The surface that this antibody Fv covered on bacterial elongation factor P was built mostly from beta strands and their connecting loops. It offered a mixture of aromatic rings, polar side chains and exposed backbone, with acidic residues scattered around them.

Target sequence: MQKFIGIGQKGQAFARVKLRRLLTGTRVEKTFKSTDSAEGADVADMNLTFLYSDGEFWHFMNNTTFEQLAADEKAVGDNAKWLLDQAECIVTLWNGQPISVTPPNFVELEVVETDPGLKGDTAGTGGKPATLSTGAVVKVPLFVQIGEVIKVDTRSGEYVSRVK

Starting heavy and light variable domains: VH: EVQLVESGGGLVKPGGSLKLSCTASGFTFRIRSMSWVRQTPEKRLEWVAFISHSGRDIYYPDTVKGRFTISRDNAENTLYLQMSSLKSEDTAIYYCARNYGMHFAYWGLGTTLTVSS VL: DIQMTQSPSSLSASLGGRVTITCKASQDIYRYLAWYQHKPGKGPRLLIHYTSTLQPGIPSRFSGSGSGRDYSFSISNLEPEDVATYYCLQNHFQTSFGAGTKLELK

Computed backbone of the complex, before any changes:
Amino acid sequence: MQKFIGIGQKGQAFARVKLRRLLTGTRVEKTFKSTDSAEGADVADMNLTFLYSDGEFWHFMNNTTFEQLAADEKAVGDNAKWLLDQAECIVTLWNGQPISVTPPNFVELEVVETDPGLKGDTAGTGGKPATLSTGAVVKVPLFVQIGEVIKVDTRSGEYVSRVK
Amino acid sequence: EVQLVESGGGLVKPGGSLKLSCTASGFTFRIRSMSWVRQTPEKRLEWVAFISHSGRDIYYPDTVKGRFTISRDNAENTLYLQMSSLKSEDTAIYYCARNYGMHFAYWGLGTTLTVSS
Amino acid sequence: DIQMTQSPSSLSASLGGRVTITCKASQDIYRYLAWYQHKPGKGPRLLIHYTSTLQPGIPSRFSGSGSGRDYSFSISNLEPEDVATYYCLQNHFQTSFGAGTKLELK
């Protein structure tokens, strides 16, 4: 399996850039016009499966080749809170190094901590915080209980629905 | 505390079939990937099968591919290994394991399969 | 398949001493190497993953290091409870184990 990282030519040359998976799993192709100055910048998006984190690194695998790579906290950022084992993610590489991780648009996560519901007069109309299995905190309707699985939009951080 | 309890081992003739079970408790089973790993009489450890939490991703080594089927029932917190076309080299202690990535964080005590005439 | 060559196959050492076990992979495994302790009648116990990261609850007298194809595992201040067989596991490419190292105390 070969890594293909496209580098545009200097000057007015037309460059065709083929970005292959670093782990031979996901292929990305991009064409640049000759007016582009593509000196040294190799950006690739790879479809990888999240495996686990030890808090220092987040580990991803290509499901076809089984090859893995490690992303650090800067690459994962706030998206760490959405990552459940086996989540399909887009990992963006800059010159072979992970620089961002995009989680699935929707995730289904278990509520592991939340209040039991309405308490007193002031809780009647609002939502409540719920801590999910990944550590994320999401505002949920008052009827949501510990042990339920909820669907969340990872782009907004908002509750969508209960999962059956 | 994490508990993994294997069952279903026994004595089987070559060419036979057997299904192993593993009941899990002490964690949310339906969100964790699981594996079977075996220890041969020579004390070698061999990974046997992997299944992701949803059942979407399933992997086998070439030595068992086509003969073994891993499956899970998330409603019953149970992992299975259906084995067929059994050979003497399949004789081993079979462990149920909870994955941590592609390695194994928690293991059961094992159940023994003996394949012998 | 990635072959793991683990050595030595057995060793004896004194209480309070230090031992080192090595594993060599047939190709680069990019630090995806774990170490297990296995005692009779129990399931294996994960000690170290990703070369050097200790599992919660594992004493710091256990350590791991390495890169590329060459990896090491060490136990310092040996205690009677360390009598066991130790295995390395690579998990970069379709997991495979080393053959094991049986540790005994003198």

Numbering ran sequentially along each chain, with no antibody scheme. I will label the antibody's residues heavy or light, so any residue without a chain label belongs to the target. The structures were computed, as was every verdict on whether a mutation helped, hurt or left binding alone; nothing was measured.

In the starting model, the heavy chain reached Asp85, Gln86, Glu88 and Glu110 with its first two CDR loops, and the light chain lay along Phe57, His59 and the stretch from Thr65 to Leu69. Both touched Tyr52 and Phe66. Each step was compared with the best design up to that point, which I will call the working design.

## Step 1: heavy 100

Changing heavy Tyr100 to Leu, in CDR-H3, gave a predicted gain. The tyrosine had packed against Tyr52 and hydrogen-bonded to the backbone of Ser53. Leucine gave up that bond but kept the packing, while light His49 gained a hydrogen bond to Tyr52 and light Tyr50 came to rest on Ala70. A purely nonpolar side chain may have let this region settle better. The leucine entered the working design.

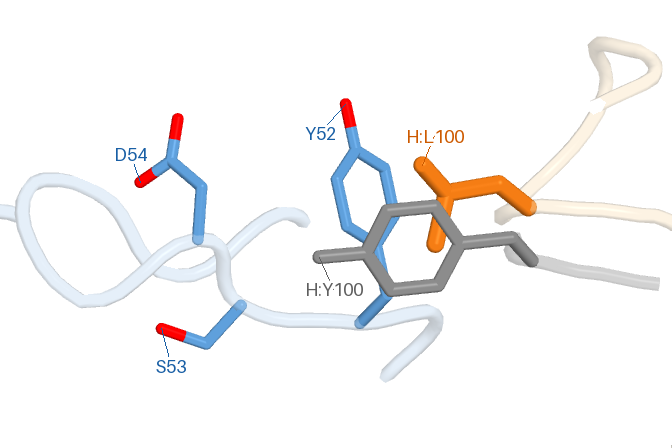
Heavy Tyr100 to Leu beside Tyr52, Ser53 and Asp54, with the old side chain in gray, the new one in orange and target residues in blue. The close-ups each come from a single predicted structure, whose polar contacts are dashed; the text follows the consensus of the predictions, so the two can differ.

## Step 2: light 32

With light Tyr32 to Arg, in CDR-L1, computed binding went down. The tyrosine had packed on His59, Gln68 and Leu69, and hydrogen-bonded to His59 and the backbone of Leu69 and Ala70. Arginine engaged only Gln68. Elsewhere, a few new heavy-chain contacts came with the loss of light Tyr50's packing on Phe57 and Ala70 and of heavy Arg30's salt bridge to Glu110. The flexible chain apparently could not replace a ring that tied several residues together, and the tyrosine stayed.

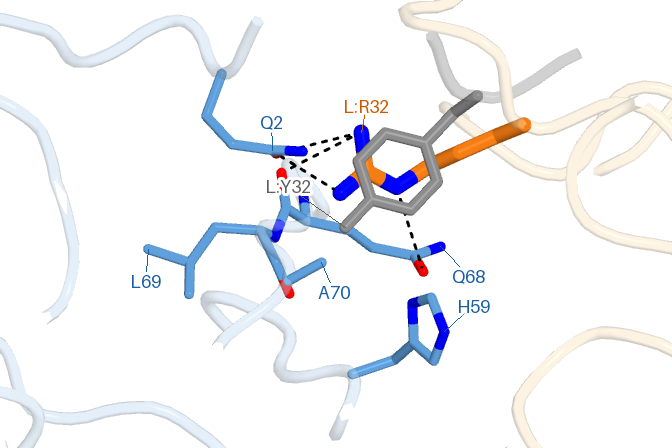
Light Tyr32 to Arg, with His59, Gln68, Leu69 and Ala70.

## Step 3: heavy 56, light 32 and light 93

The combination of heavy Arg56 to His, light Tyr32 to Ser and light Phe93 to Tyr ranked lower. Heavy Arg56 had only grazed Gln86 and Glu88 in the working design, and histidine found no lasting partner. Light Tyr93 lay against Glu67 as the phenylalanine had. Light Ser32 merely brushed Gln68, so the tyrosine's network was gone. That seemed the likeliest cause, though the three effects could not be separated. None was kept.

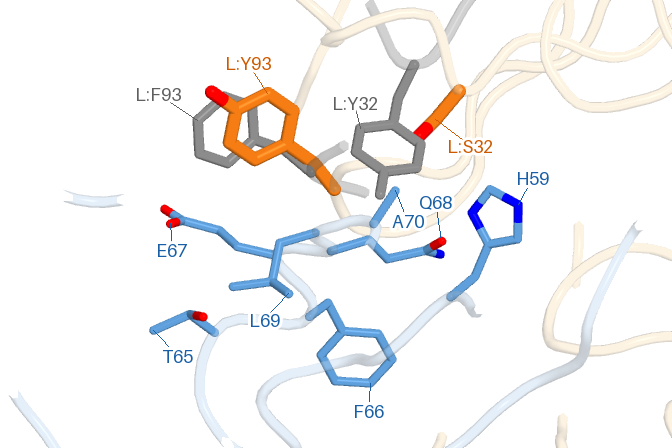
Light Tyr32 to Ser and light Phe93 to Tyr, with His59 and the stretch from Thr65 to Ala70.

## Step 4: heavy 31, 59 and 100

Heavy Ile31 to Val, heavy Tyr59 to His and heavy Leu100 to Tyr together produced a large predicted loss. The valine lost a faint contact with Asp85. Heavy Tyr59, in CDR-H2, had covered both Met61 and Phe66, whereas the smaller histidine reached only Phe66. The restored tyrosine still packed on Tyr52, but light His49 lost its hydrogen bond there. Reduced hydrophobic cover and the reversal of step 1 may both have contributed, and the set was dropped.

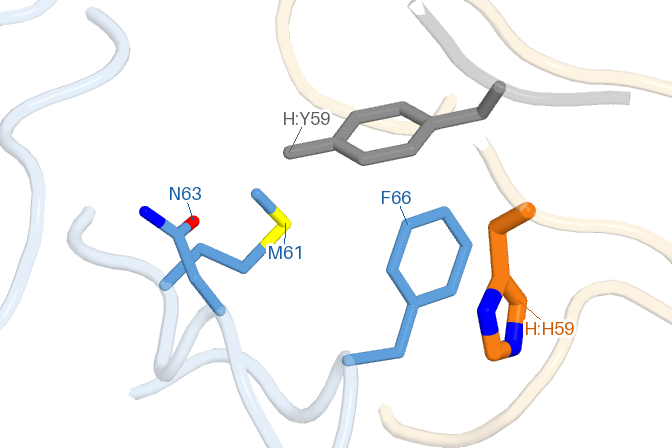
Heavy Tyr59 to His, with Met61, Asn63 and Phe66.

## Step 5: heavy 33

Heavy Ser33 to Trp, in CDR-H1, was predicted to destabilize the complex. The serine had hardly reached Gln86, and tryptophan added packing on Leu51 and Met61. However, heavy Arg30 lost its salt bridge to Glu110, and light His49 its bond to Tyr52. The bulky ring may have made room for itself by shifting the rest of the interface. Serine was retained.

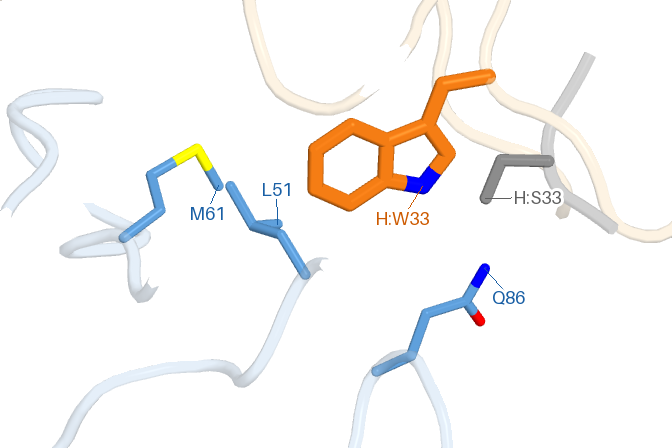
Heavy Ser33 to Trp, with Leu51, Met61 and Gln86.

## Step 6: heavy 57, 99 and 100

For heavy Asp57 to Tyr, heavy Asn99 to Glu and heavy Leu100 to Tyr, the predicted effect was strongly negative. Where the aspartate had skimmed Asn63 and Gln86, heavy Tyr57 packed on Asn63 and Glu88 and hydrogen-bonded to the latter. Heavy position 99 had no persistent contact before or after, and heavy Tyr100 still met Tyr52. Despite some new contacts elsewhere, heavy Met102 left Met61, and both contacts gained in step 1 disappeared. Extra negative charge near an acidic surface might also have hurt, but no single mutation could be blamed. All three were discarded.

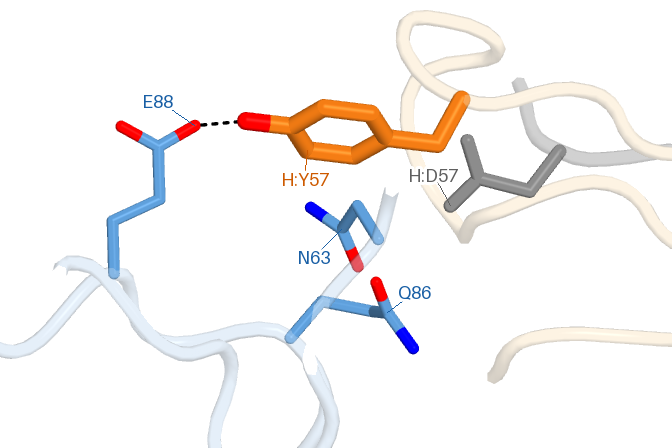
Heavy Asp57 to Tyr, with Asn63, Gln86 and Glu88.

## Step 7: heavy 100

Heavy Leu100 to Phe left computed binding about the same. Phenylalanine packed on Tyr52 as leucine had, although light His49 lost its hydrogen bond to that residue. Evidently a ring could fit here, which suggested that tyrosine's drawback had been its hydroxyl group. Leucine remained in the working design.

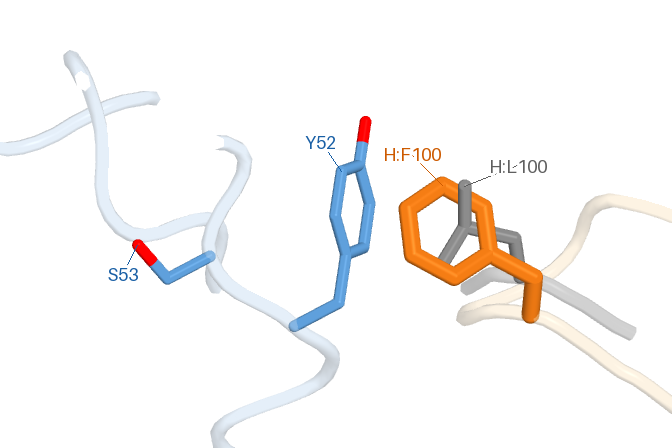
Heavy Leu100 to Phe, with Tyr52 and Ser53.

## Step 8: light 32

Light Tyr32 to Trp ranked far lower. The variant could not be placed on the target with confidence, so I cannot say which contacts it would have made. Plausibly, the larger ring could not reproduce the tyrosine's combination of fit and hydrogen bonding between His59 and the backbone of Leu69 and Ala70. It was not adopted.

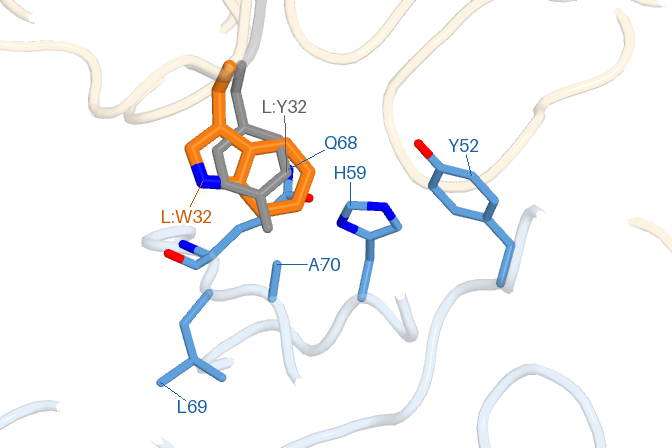
Light Tyr32 to Trp, laid onto the earlier design's pose, with Tyr52, His59, Gln68, Leu69 and Ala70.

## Step 9: heavy 56

The predicted effect of heavy Arg56 to Lys, in CDR-H2, was essentially neutral. The arginine's contacts with Gln86 and Glu88 had been marginal in this model, and lysine preserved the charge without holding on to either. There seemed to be little to lose in the exchange. Arginine stayed.

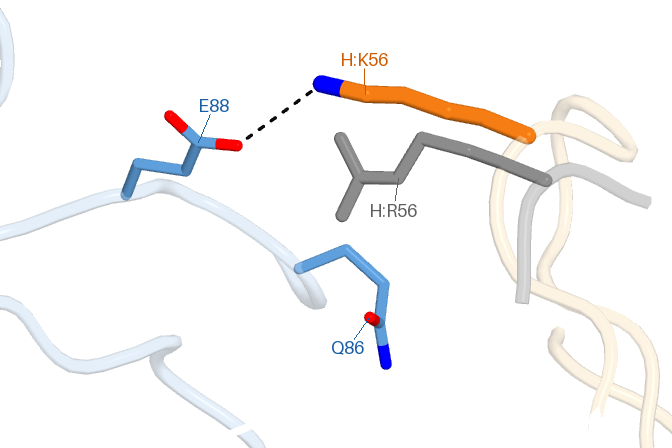
Heavy Arg56 to Lys, with Gln86 and Glu88.

## Step 10: heavy 57

Computed binding fell with heavy Asp57 to Gly. The aspartate had made only glancing contact with Asn63 and Gln86, and glycine made none that lasted, so the contacts explained little. Glycine may have loosened the CDR-H2 loop by giving its backbone more freedom. The aspartate was kept.

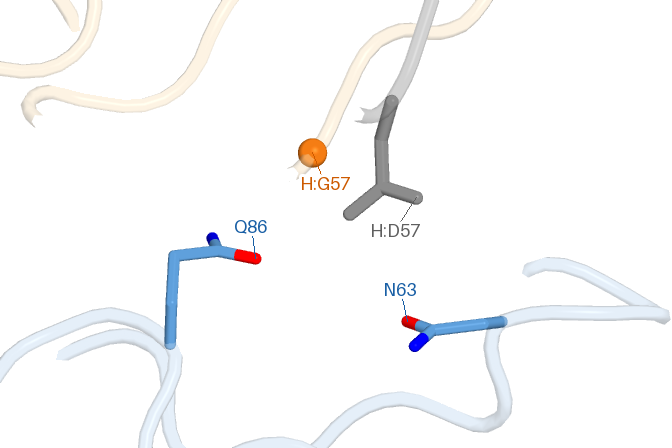
Heavy Asp57 to Gly, with Asn63 and Gln86.

## Step 11: light 32

A large predicted loss followed light Tyr32 to Phe. Phenylalanine packed on Gln68, Leu69 and Ala70, but it lost touch with His59 and made none of the tyrosine's hydrogen bonds. Since the two side chains differ only by a hydroxyl, this was the clearest sign that the site needed that group on its ring. The working design kept tyrosine.

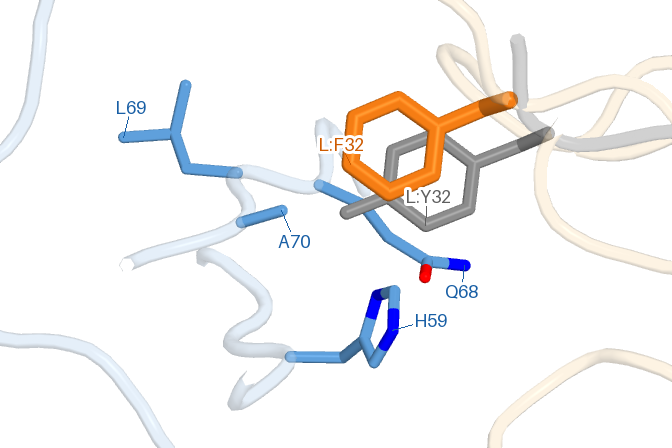
Light Tyr32 to Phe, with His59, Gln68, Leu69 and Ala70.

## Step 12: heavy 100

Heavy Leu100 to Met ranked about level with the working design. Methionine maintained the packing on Tyr52, while light Tyr50 slipped off Ala70 and light Thr53 off Asp54. Three differently shaped nonpolar side chains had now performed alike, suggesting that hydrophobic character mattered more here than exact shape. Leucine was left in place.

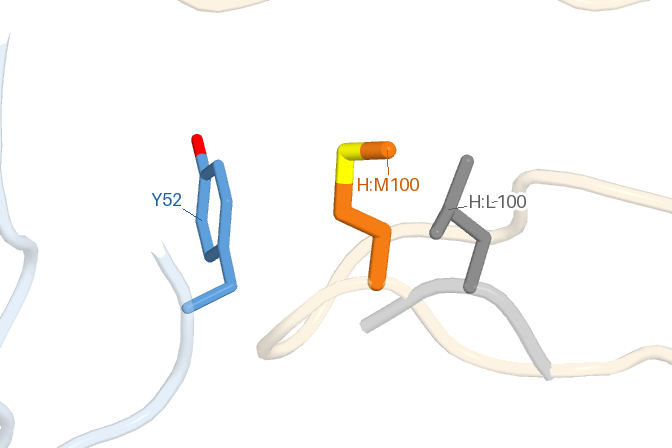
Heavy Leu100 to Met, with Tyr52.

## Step 13: light 53

With light Thr53 to Lys, in CDR-L2, computed binding went up. Threonine had simply rested against Asp54, whereas the longer, positively charged lysine formed a salt bridge with Glu56. Light His49 lost its contacts with Tyr52, and light Tyr50 its packing on Ala70, but complementing this acidic loop apparently outweighed those losses. The lysine was carried forward.

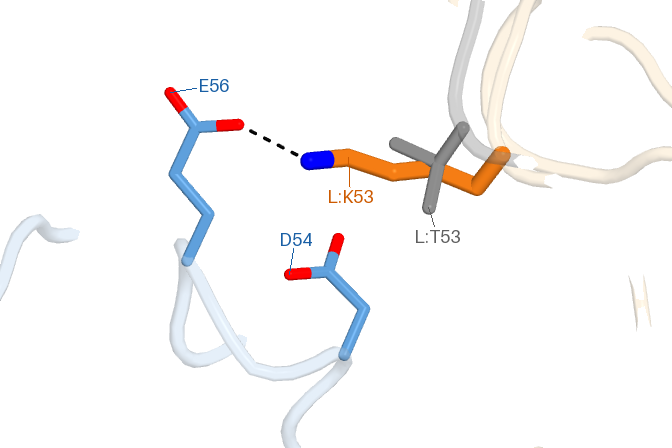
Light Thr53 to Lys, with Asp54 and Glu56.

## Step 14: heavy 31

Heavy Ile31 to His, in CDR-H1, brought no clear predicted change. Isoleucine had no stable partner in the working design, and histidine gained a hydrogen bond to Glu110. Meanwhile, heavy Asp57 came close to the like-charged Glu88. The two effects may have cancelled, or a bond at the rim may have been worth little against competing water. Isoleucine was retained.

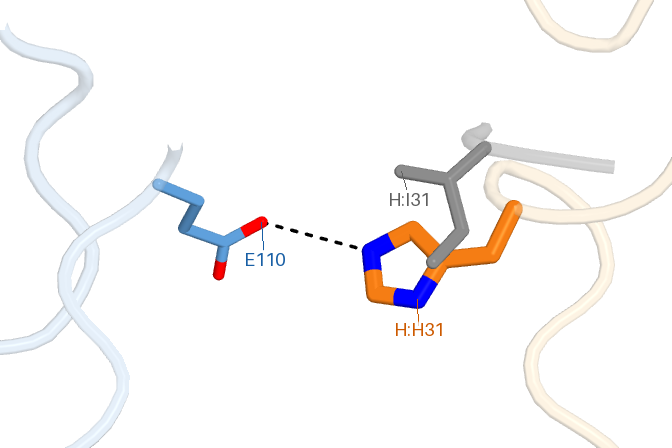
Heavy Ile31 to His, with Glu110.

## Step 15: heavy 103, light 92 and light 93

Together, heavy His103 to Asn, light His92 to Tyr and light Phe93 to Lys were predicted to stabilize the complex. In CDR-H3, asparagine replaced the histidine's packing on Tyr52 with a hydrogen bond, and light His49 recovered its own bond and packing there. In CDR-L3, light Tyr92 kept the packing on Glu67 and Gln68 and the backbone-to-backbone bond with Gln68, though it lost a second bond to that backbone. Light Lys93 lay along Glu67, as the phenylalanine had, and added a salt bridge. Charge pairing and better polar contacts around Tyr52 were both plausible explanations, but no mutation was tested alone. All three joined the working design.

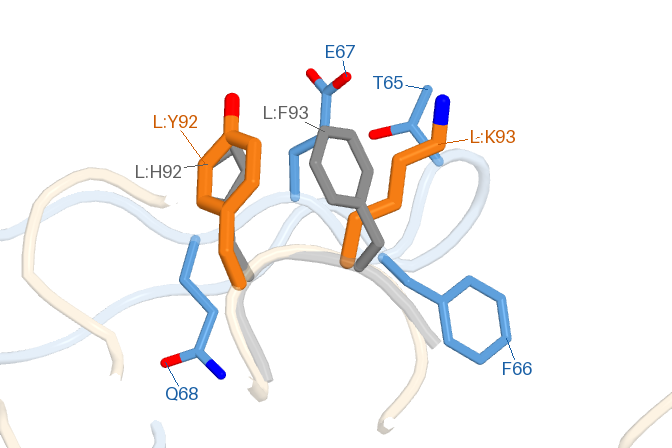
Light His92 to Tyr and light Phe93 to Lys, with Thr65, Phe66, Glu67 and Gln68.

## Step 16: light 52

Computed binding held steady with light Ser52 to Asn, in CDR-L2. Neither side chain engaged the target in a lasting way, so trading one small polar group for another presumably mattered little. The serine stayed.

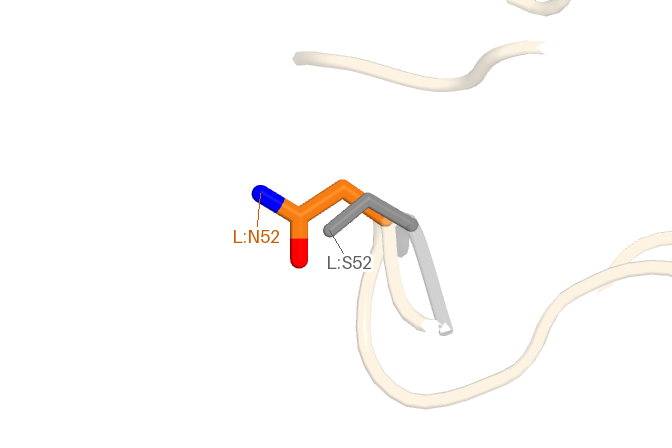
Light Ser52 to Asn, with no target residue close enough to be drawn.

## Step 17: heavy 53

Heavy His53 to Lys, in CDR-H2, ranked about the same. Histidine had packed on Gln86, and lysine instead hydrogen-bonded to the backbone of Asp85, without forming a salt bridge. One modest contact seemed to have replaced another, and histidine was kept.

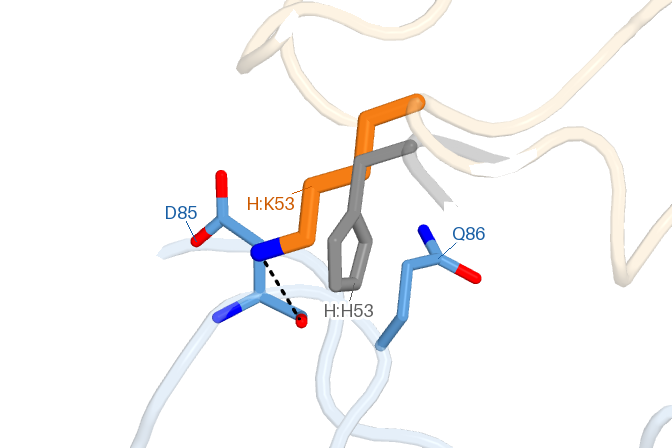
Heavy His53 to Lys, with Asp85 and Gln86.

## The resulting design

The best design overall came from step 15. It carried heavy Tyr100 to Leu, heavy His103 to Asn, light Thr53 to Lys, light His92 to Tyr and light Phe93 to Lys. It ranked far higher than the start, and its interface was predicted with confidence.

Final heavy and light variable domains: VH: EVQLVESGGGLVKPGGSLKLSCTASGFTFRIRSMSWVRQTPEKRLEWVAFISHSGRDIYYPDTVKGRFTISRDNAENTLYLQMSSLKSEDTAIYYCARNLGMNFAYWGLGTTLTVSS VL: DIQMTQSPSSLSASLGGRVTITCKASQDIYRYLAWYQHKPGKGPRLLIHYTSKLQPGIPSRFSGSGSGRDYSFSISNLEPEDVATYYCLQNYKQTSFGAGTKLELK

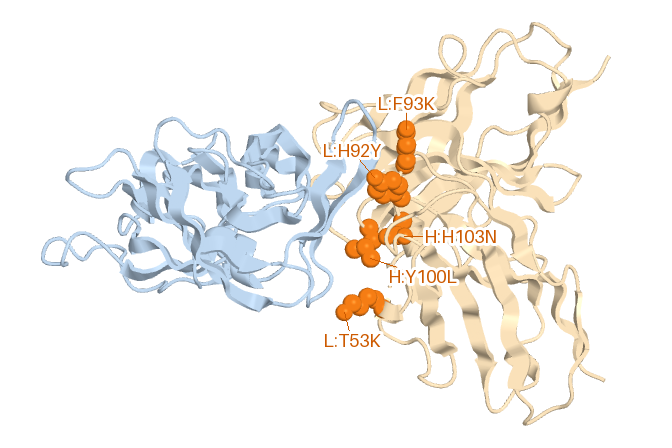
The whole final complex, with the target in pale blue, the antibody in pale orange and the side chains that differ from the start as orange spheres.

## What this target wanted

The predictions favored tyrosine at light 32 above every alternative tried, with its ring packed among His59, Gln68 and Leu69 and its hydroxyl available for hydrogen bonding. Against Tyr52, they favored a nonpolar side chain at heavy 100, whether leucine, phenylalanine or methionine. Heavy Asn103 and light His49 supplied the hydrogen bonds to Tyr52 in the final model.

They also favored positive charges that reached acidic side chains. Light Lys53 with Glu56 was the clearest case, while light Lys93 with Glu67 was supported only as part of a group. Heavy Arg30 and heavy Arg56 made further salt bridges, to Glu110 and Glu88, although lysine served about as well at heavy 56. The rest of the modelled interface relied largely on heavy Tyr59 and heavy Met102 over the Met61 and Phe66 patch, light Tyr50 against Phe57 and His59, and light 91 and 92 bonding through their backbones to Gln68.

The predictions argued against replacing light Tyr32, returning tyrosine to heavy 100, putting tryptophan at heavy 33 or putting glycine at heavy 57. New contacts offered no predicted advantage by themselves when they sat loosely at the rim or came at the expense of the established interface.